A nanobody against a Yoonia sediminilitoris DUF6455 protein

The nanobody covered a mostly helical surface of the DUF6455 domain-containing protein from Yoonia sediminilitoris, where aromatic and aliphatic side chains lay beside a few basic ones. All structures and binding effects here were computed by a structure prediction model, so they are plausible guesses rather than measurements.

Target sequence: MKPMGEPRKHYWQVLKMANATGTPLQAAFEDGDLGSADFADLITKCQRCPQPEKCSVILDRVRKLPDTPDFCPNRETYARLRRQA

Starting nanobody: EVQLVESGGGLVQPGGSLRLSCAASGYISSSYPMGWYRQAPGKGREFVAAIGLFDYTEYADSVKGRFTISRDNSKNTVYLQMNSLRAEDTAVYYCAADDFANEGPLYWGQGTQVTVSS

In silico complex, binder last:
Amino acid sequence: MKPMGEPRKHYWQVLKMANATGTPLQAAFEDGDLGSADFADLITKCQRCPQPEKCSVILDRVRKLPDTPDFCPNRETYARLRRQA
Amino acid sequence: EVQLVESGGGLVQPGGSLRLSCAASGYISSSYPMGWYRQAPGKGREFVAAIGLFDYTEYADSVKGRFTISRDNSKNTVYLQMNSLRAEDTAVYYCAADDFANEGPLYWGQGTQVTVSS
Repeated sequence: MKPMGEPRKHYWQVLKMANATGTPLQAAFEDGDLGSADFADLITKCQRCPQPEKCSVILDRVRKLPDTPDFCPNRETYARLRRQA
Repeated sequence: EVQLVESGGGLVQPGGSLRLSCAASGYISSSYPMGWYRQAPGKGREFVAAIGLFDYTEYADSVKGRFTISRDNSKNTVYLQMNSLRAEDTAVYYCAADDFANEGPLYWGQGTQVTVSS
């Protein structure tokens, strides 16, 4: 039996990274720039992160980042959403 | 303090339907996933379904296509619509809420019994 642990961990990682980079997820959803499937895709891609421990350390230590770390598989999506705001 | 109260359990025949409700008291941010777990006698608690922001949903493979989770944030309530019920769905169903990035639900309800029997 698999507990619901891994998708929920990455659900929170996506929210933390968006907050830290100033990526406006709620506004994007309301404006139609982010659909429910797009949000699920952020979580799926985060599960494939090549450096999940490094990501956790960064997000635990800083409240804001000037940009999304280069290793983050969602970097391009976060940048696009910030431009569209 | 946060309390979760389940309702809607009962006895139903195979192929029938039930709708479970979970009302939360106290403050739970809408960003916190809420969901359902179940425990059959002599077994461990297993994940059933969860819902988060932006209609993000997850389902256990065993319930996909039969169960639907939904949320009414204005009432702090999560629902589980259970259709095409089978005997193996018999369990105590627990509501749970996750209020931060921890490895498990932080808040649990008391459980509601669902029995599917012919």

Residues are numbered sequentially along each chain, not by an antibody scheme. Each design was made from the best one so far, the incumbent, which at first was the starting nanobody.

E103Q replaced the binder's CDR3 Glu103, which had no steady contact with the target. The prediction was that, should this mutation be made, recognition would deteriorate sharply. The variant could not be placed reliably. Direct contacts did not explain this, though the lost negative charge may have complemented basic target residues nearby.

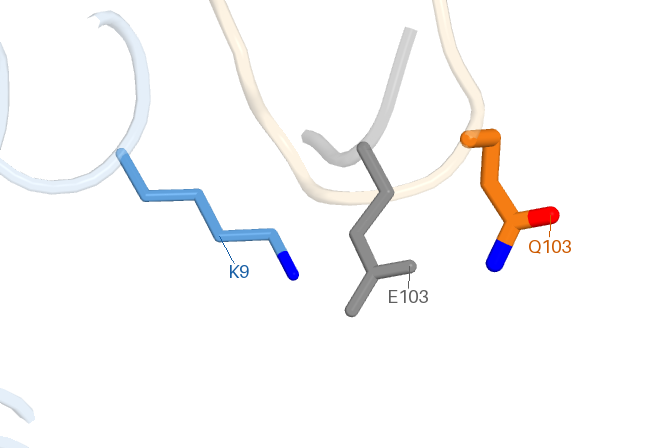
E103Q overlaid on the incumbent's pose near target Lys9, with the old side chain gray, the new one orange and the target blue. Here and below, any dashes link polar atoms that lie close in one sampled model; the description keeps to bonds found in a majority of the models.

E58D shortened CDR2 Glu58, which rested against target Pro7. In this variant, the modelled interaction was greatly weakened. No dependable binding pose emerged. Since aspartate kept the charge, the loss of reach was the likelier cause.

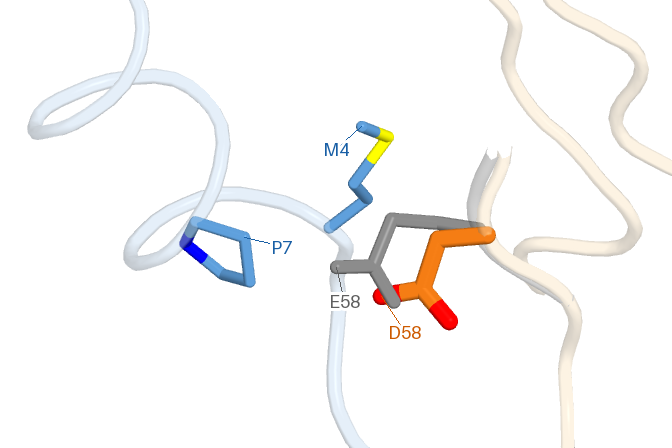
E58D overlaid on the incumbent's pose beside target Met4 and Pro7.

S31I changed CDR1 Ser31, which made a backbone hydrogen bond with target Tyr11. Predicted affinity afterwards stood far below that of the incumbent. The binder's placement became uncertain, perhaps because a bulky, branched side chain fitted this part of the loop poorly.

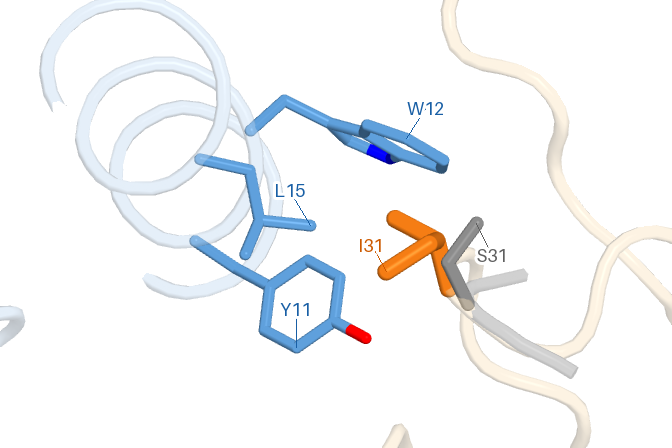
S31I overlaid on the incumbent's pose with target Tyr11, Trp12 and Leu15.

D98G removed the side chain of CDR3 Asp98, the salt-bridge partner of target Arg8. The computed effect on binding was strongly unfavorable. No convincing complex was found. Glycine could not pair with arginine and may also have loosened the loop.

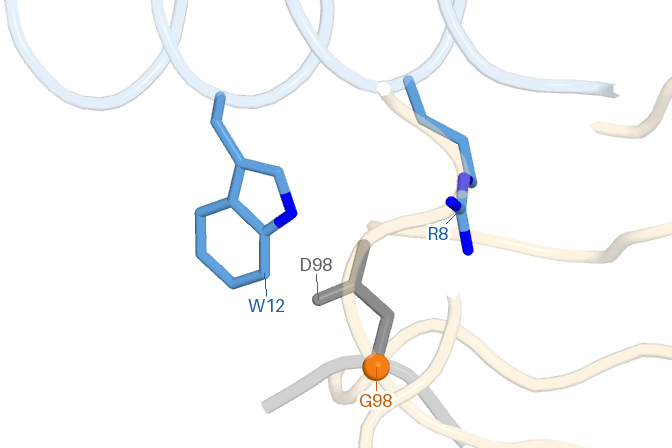
D98G overlaid on the incumbent's pose with target Arg8 and Trp12.

E103S put a small polar residue in place of the binder's Glu103, which lacked a stable target partner. With this mutation, recognition was expected to deteriorate severely. The model settled on no trustworthy pose. Serine and glutamine differ in size but are both neutral, which pointed toward charge as the cause.

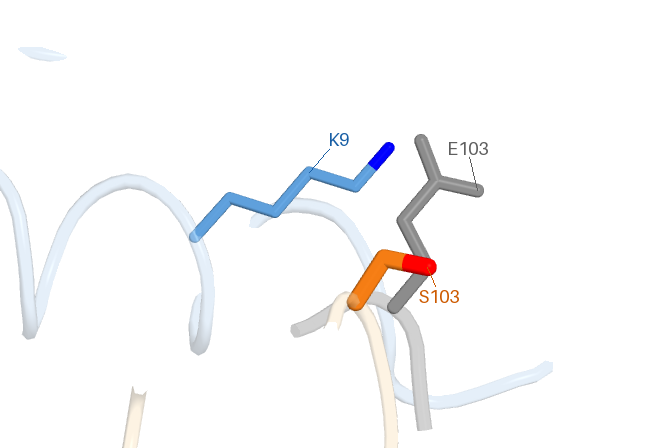
E103S overlaid on the incumbent's pose near target Lys9.

Y56F took the hydroxyl off CDR2 Tyr56, which lay against target Tyr11, Phe39, Ala40 and Ile43. In this variant, the predicted interaction was much weaker. The pose was unreliable even with the ring retained. The hydroxyl therefore seemed to matter, although no hydrogen bond had been identified to explain why.

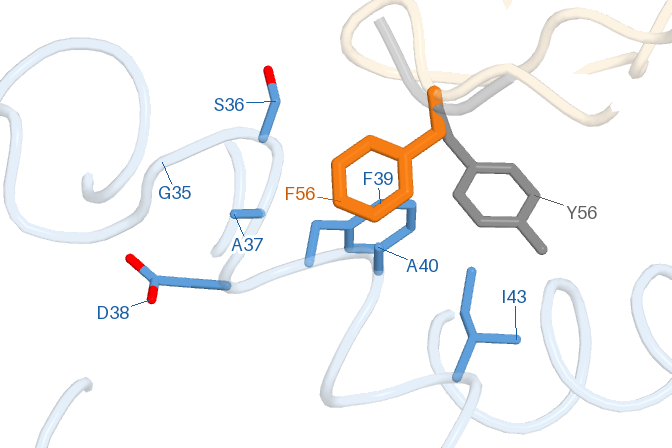
Y56F overlaid on the incumbent's pose with target residues including Ser36, Phe39, Ala40 and Ile43.

F54Q replaced CDR2 Phe54, which nestled among target Leu25, Gln26, Phe29 and Phe39 and made a backbone hydrogen bond with target Ser36. Computed affinity fell well short of the incumbent's. No clear binding arrangement remained, probably because a flexible amide was a poor substitute for a ring in this largely hydrophobic patch.

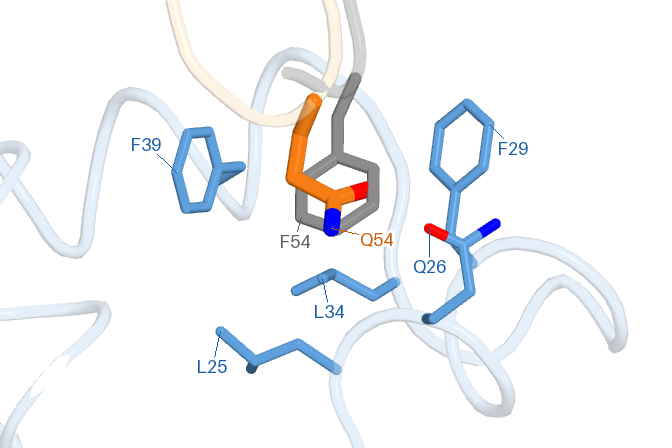
F54Q overlaid on the incumbent's pose among target Leu25, Gln26, Phe29, Leu34 and Phe39.

A50N enlarged CDR2 Ala50, which did not consistently touch the target. For predicted binding, this was highly unfavorable. The variant had no credible pose, so contacts offered no explanation. Asparagine may have crowded neighboring binder residues that shaped the interface.

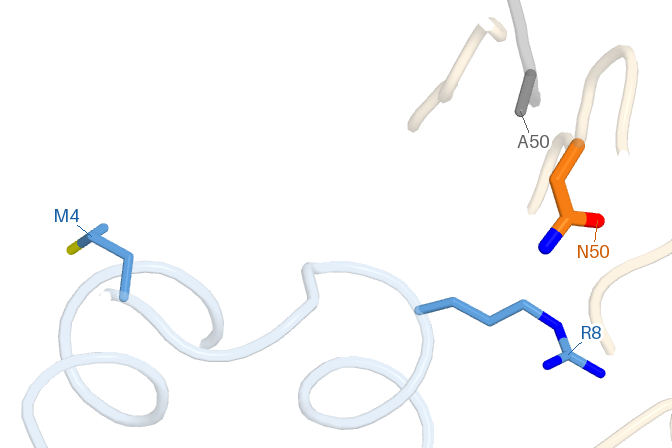
A50N shown with target Met4 and Arg8.

Y32N exchanged CDR1 Tyr32, which leaned on target Trp12, for a small amide. Should this exchange be made, the model indicated, recognition would suffer badly. The complex became poorly defined, plausibly because asparagine could not offer the tryptophan a broad aromatic surface.

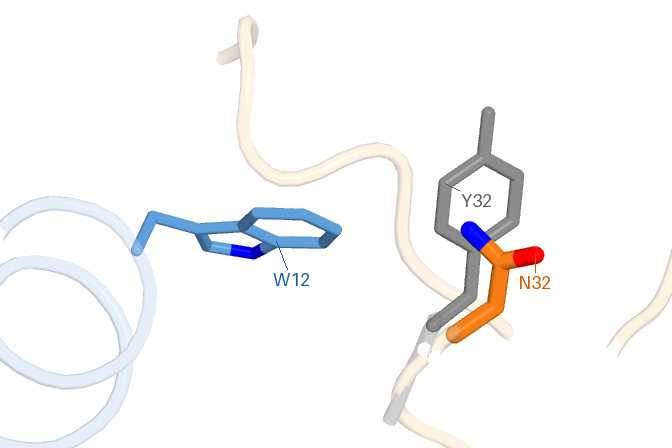
Y32N overlaid on the incumbent's pose beside target Trp12.

Y56V put a short, branched side chain where the binder's Tyr56 met target Tyr11, Phe39, Ala40 and Ile43. In this variant, the computed interaction was severely weakened. No pose could be trusted. Together with Y56F, this suggested that hydrophobicity alone was insufficient and that the site suited the whole tyrosine.

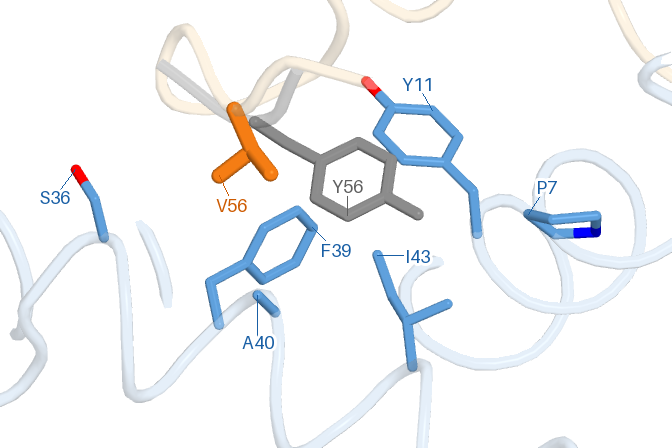
Y56V overlaid on the incumbent's pose with target Pro7, Tyr11, Ser36, Phe39, Ala40 and Ile43.

F100P replaced CDR3 Phe100, which only grazed target Trp12. Predicted affinity stood above that of the incumbent, and the mutation was carried forward. Pro100 packed against Trp12, and the binder's Asp98 gained packing against target Arg8. Proline rings often sit well on aromatic faces, and the restricted backbone may also have steadied CDR3.

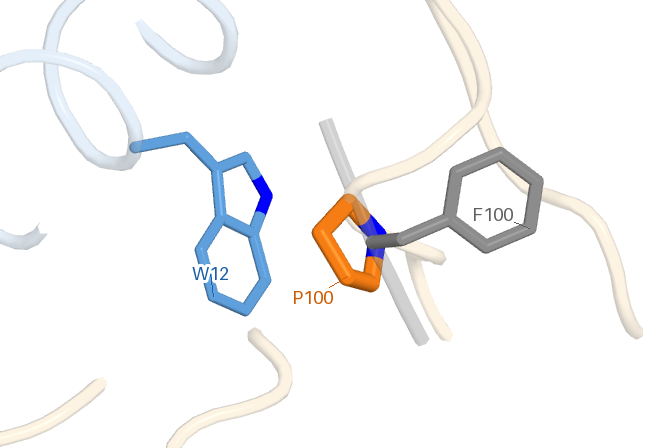
F100P shown with target Trp12.

D99L, made on the F100P incumbent, changed CDR3 Asp99, which brushed target Trp12. The modelled effect on binding was very unfavorable. Leucine made no more than glancing contact with Trp12 either, and the binder shifted on the target. Aspartate may have supported the loop's shape or contributed useful negative charge.

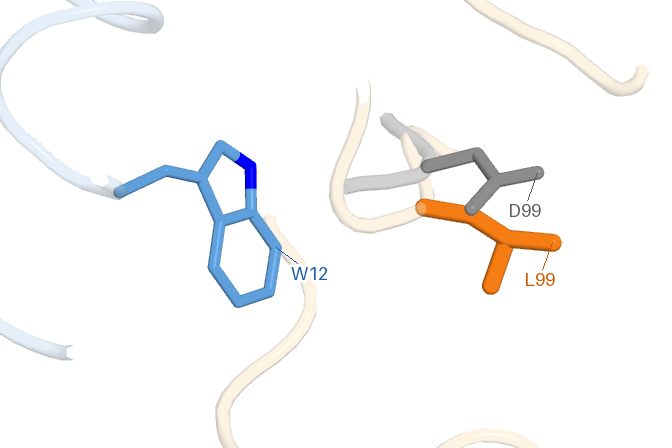
D99L shown with target Trp12.

E58Y put an aromatic ring where the binder's Glu58 touched target Pro7. With this mutation, recognition was predicted to improve, and F100P/E58Y became the incumbent. Tyr58 lay against both Pro7 and Arg8 of the target, while the binder's Leu53 traded its packing on target Leu15 for Tyr11 and Phe39. Read alongside E58D, this suggested that reach and packing surface mattered more here than charge.

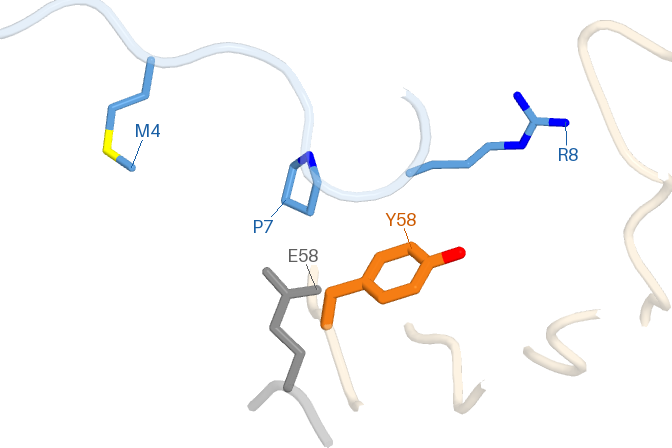
E58Y shown with target Met4, Pro7 and Arg8.

L53Y enlarged CDR2 Leu53, which now touched target Tyr11 and Phe39 and had a backbone hydrogen bond with Tyr11. In this variant, the predicted interaction was greatly weakened. Tyr53 kept the bond and the Phe39 contact but packed against target Leu15 instead of Tyr11. Elsewhere in the binder, Tyr37 gained a hydrogen bond to target Arg8 and Tyr58 reached target Tyr11, while Asp98 lost its packing against Arg8. The larger ring may have disturbed the fit by more than the added contacts repaid.

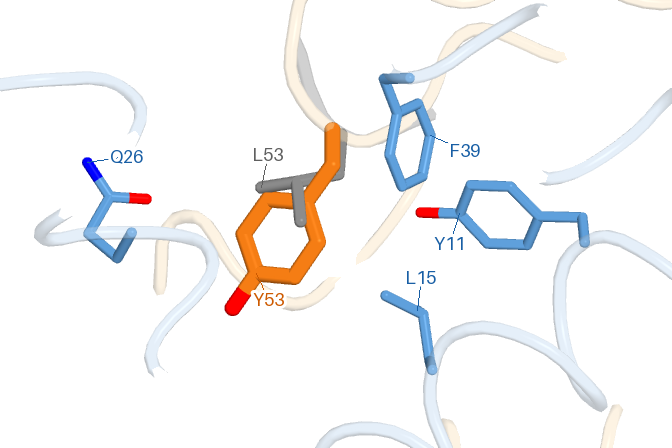
L53Y shown with target Tyr11, Leu15, Gln26 and Phe39.

E103D shortened the binder's Glu103, which by now lightly touched target Arg8. Expected affinity stood about level with that of the incumbent, which stayed in place. Asp103 made no lasting target contact. Its tolerance fitted the idea that charge mattered more than length here, although the neutral replacements had been tested on the starting design.

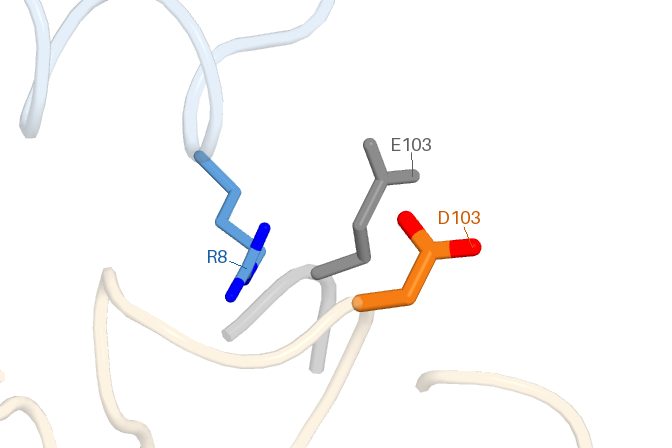
E103D shown with target Arg8.

S31I was made on the F100P/E58Y incumbent, whose Ser31 still had its backbone hydrogen bond with target Tyr11. The predicted effect on binding was strongly unfavorable. Ile31 kept that bond and reached target Leu15, and the binder's Phe54 added contact with target Leu34, but its Asp98 lost a hydrogen bond to target Trp12. Isoleucine thus fared poorly in both backgrounds, possibly because its bulk changed how the loops sat around Trp12.

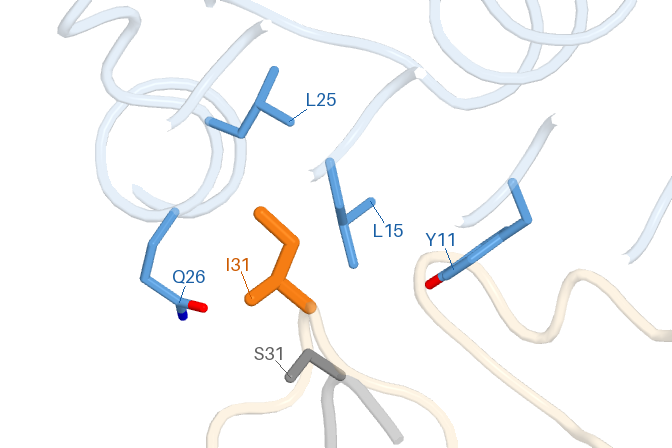
S31I shown with target Tyr11, Leu15, Leu25 and Gln26.

The best design overall was F100P/E58Y. Its predicted binding was far better than that of the starting nanobody, and its interface was modelled with moderate confidence.

Final nanobody: EVQLVESGGGLVQPGGSLRLSCAASGYISSSYPMGWYRQAPGKGREFVAAIGLFDYTYYADSVKGRFTISRDNSKNTVYLQMNSLRAEDTAVYYCAADDPANEGPLYWGQGTQVTVSS

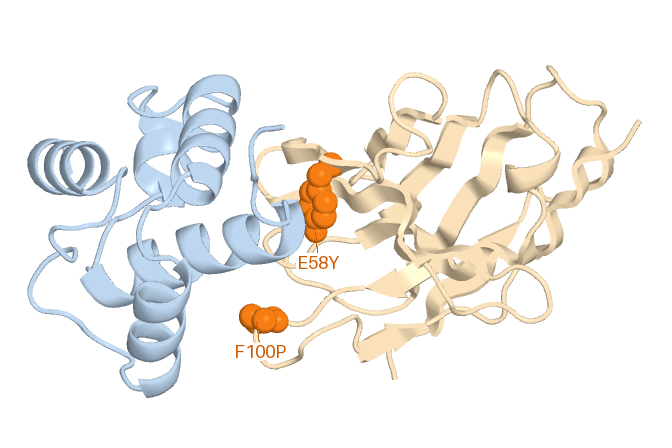
The whole final complex, with the target pale blue, the binder pale orange and the F100P/E58Y side chains as orange spheres.

Taken together, the predictions favored a binder that covered the target's hydrophobic surface with CDR2. That meant an aromatic Phe54 against target Leu25, Gln26, Phe29 and Phe39, a complete Tyr56 against target Tyr11, Phe39, Ala40 and Ile43, a medium-sized aliphatic Leu53, and a broad Tyr58 over target Pro7 and Arg8. Target Trp12 was best met by the rings of the binder's Tyr32, Pro33 and Pro100. The binder's acidic Asp98 linked target Arg8 and Trp12 through a salt bridge and a hydrogen bond. Backbone hydrogen bonds tied the binder's Ser31 and Leu53 to target Tyr11, and its Asn102 to target Arg8.

The predictions also favored keeping binder positions 31 and 50 small and positions 98, 99 and 103 acidic, even where direct contact was slight. They argued against trimming the aromatics at 32, 54 and 56, shortening residue 58, or putting tyrosine at 53, where extra contacts came with weaker predicted binding.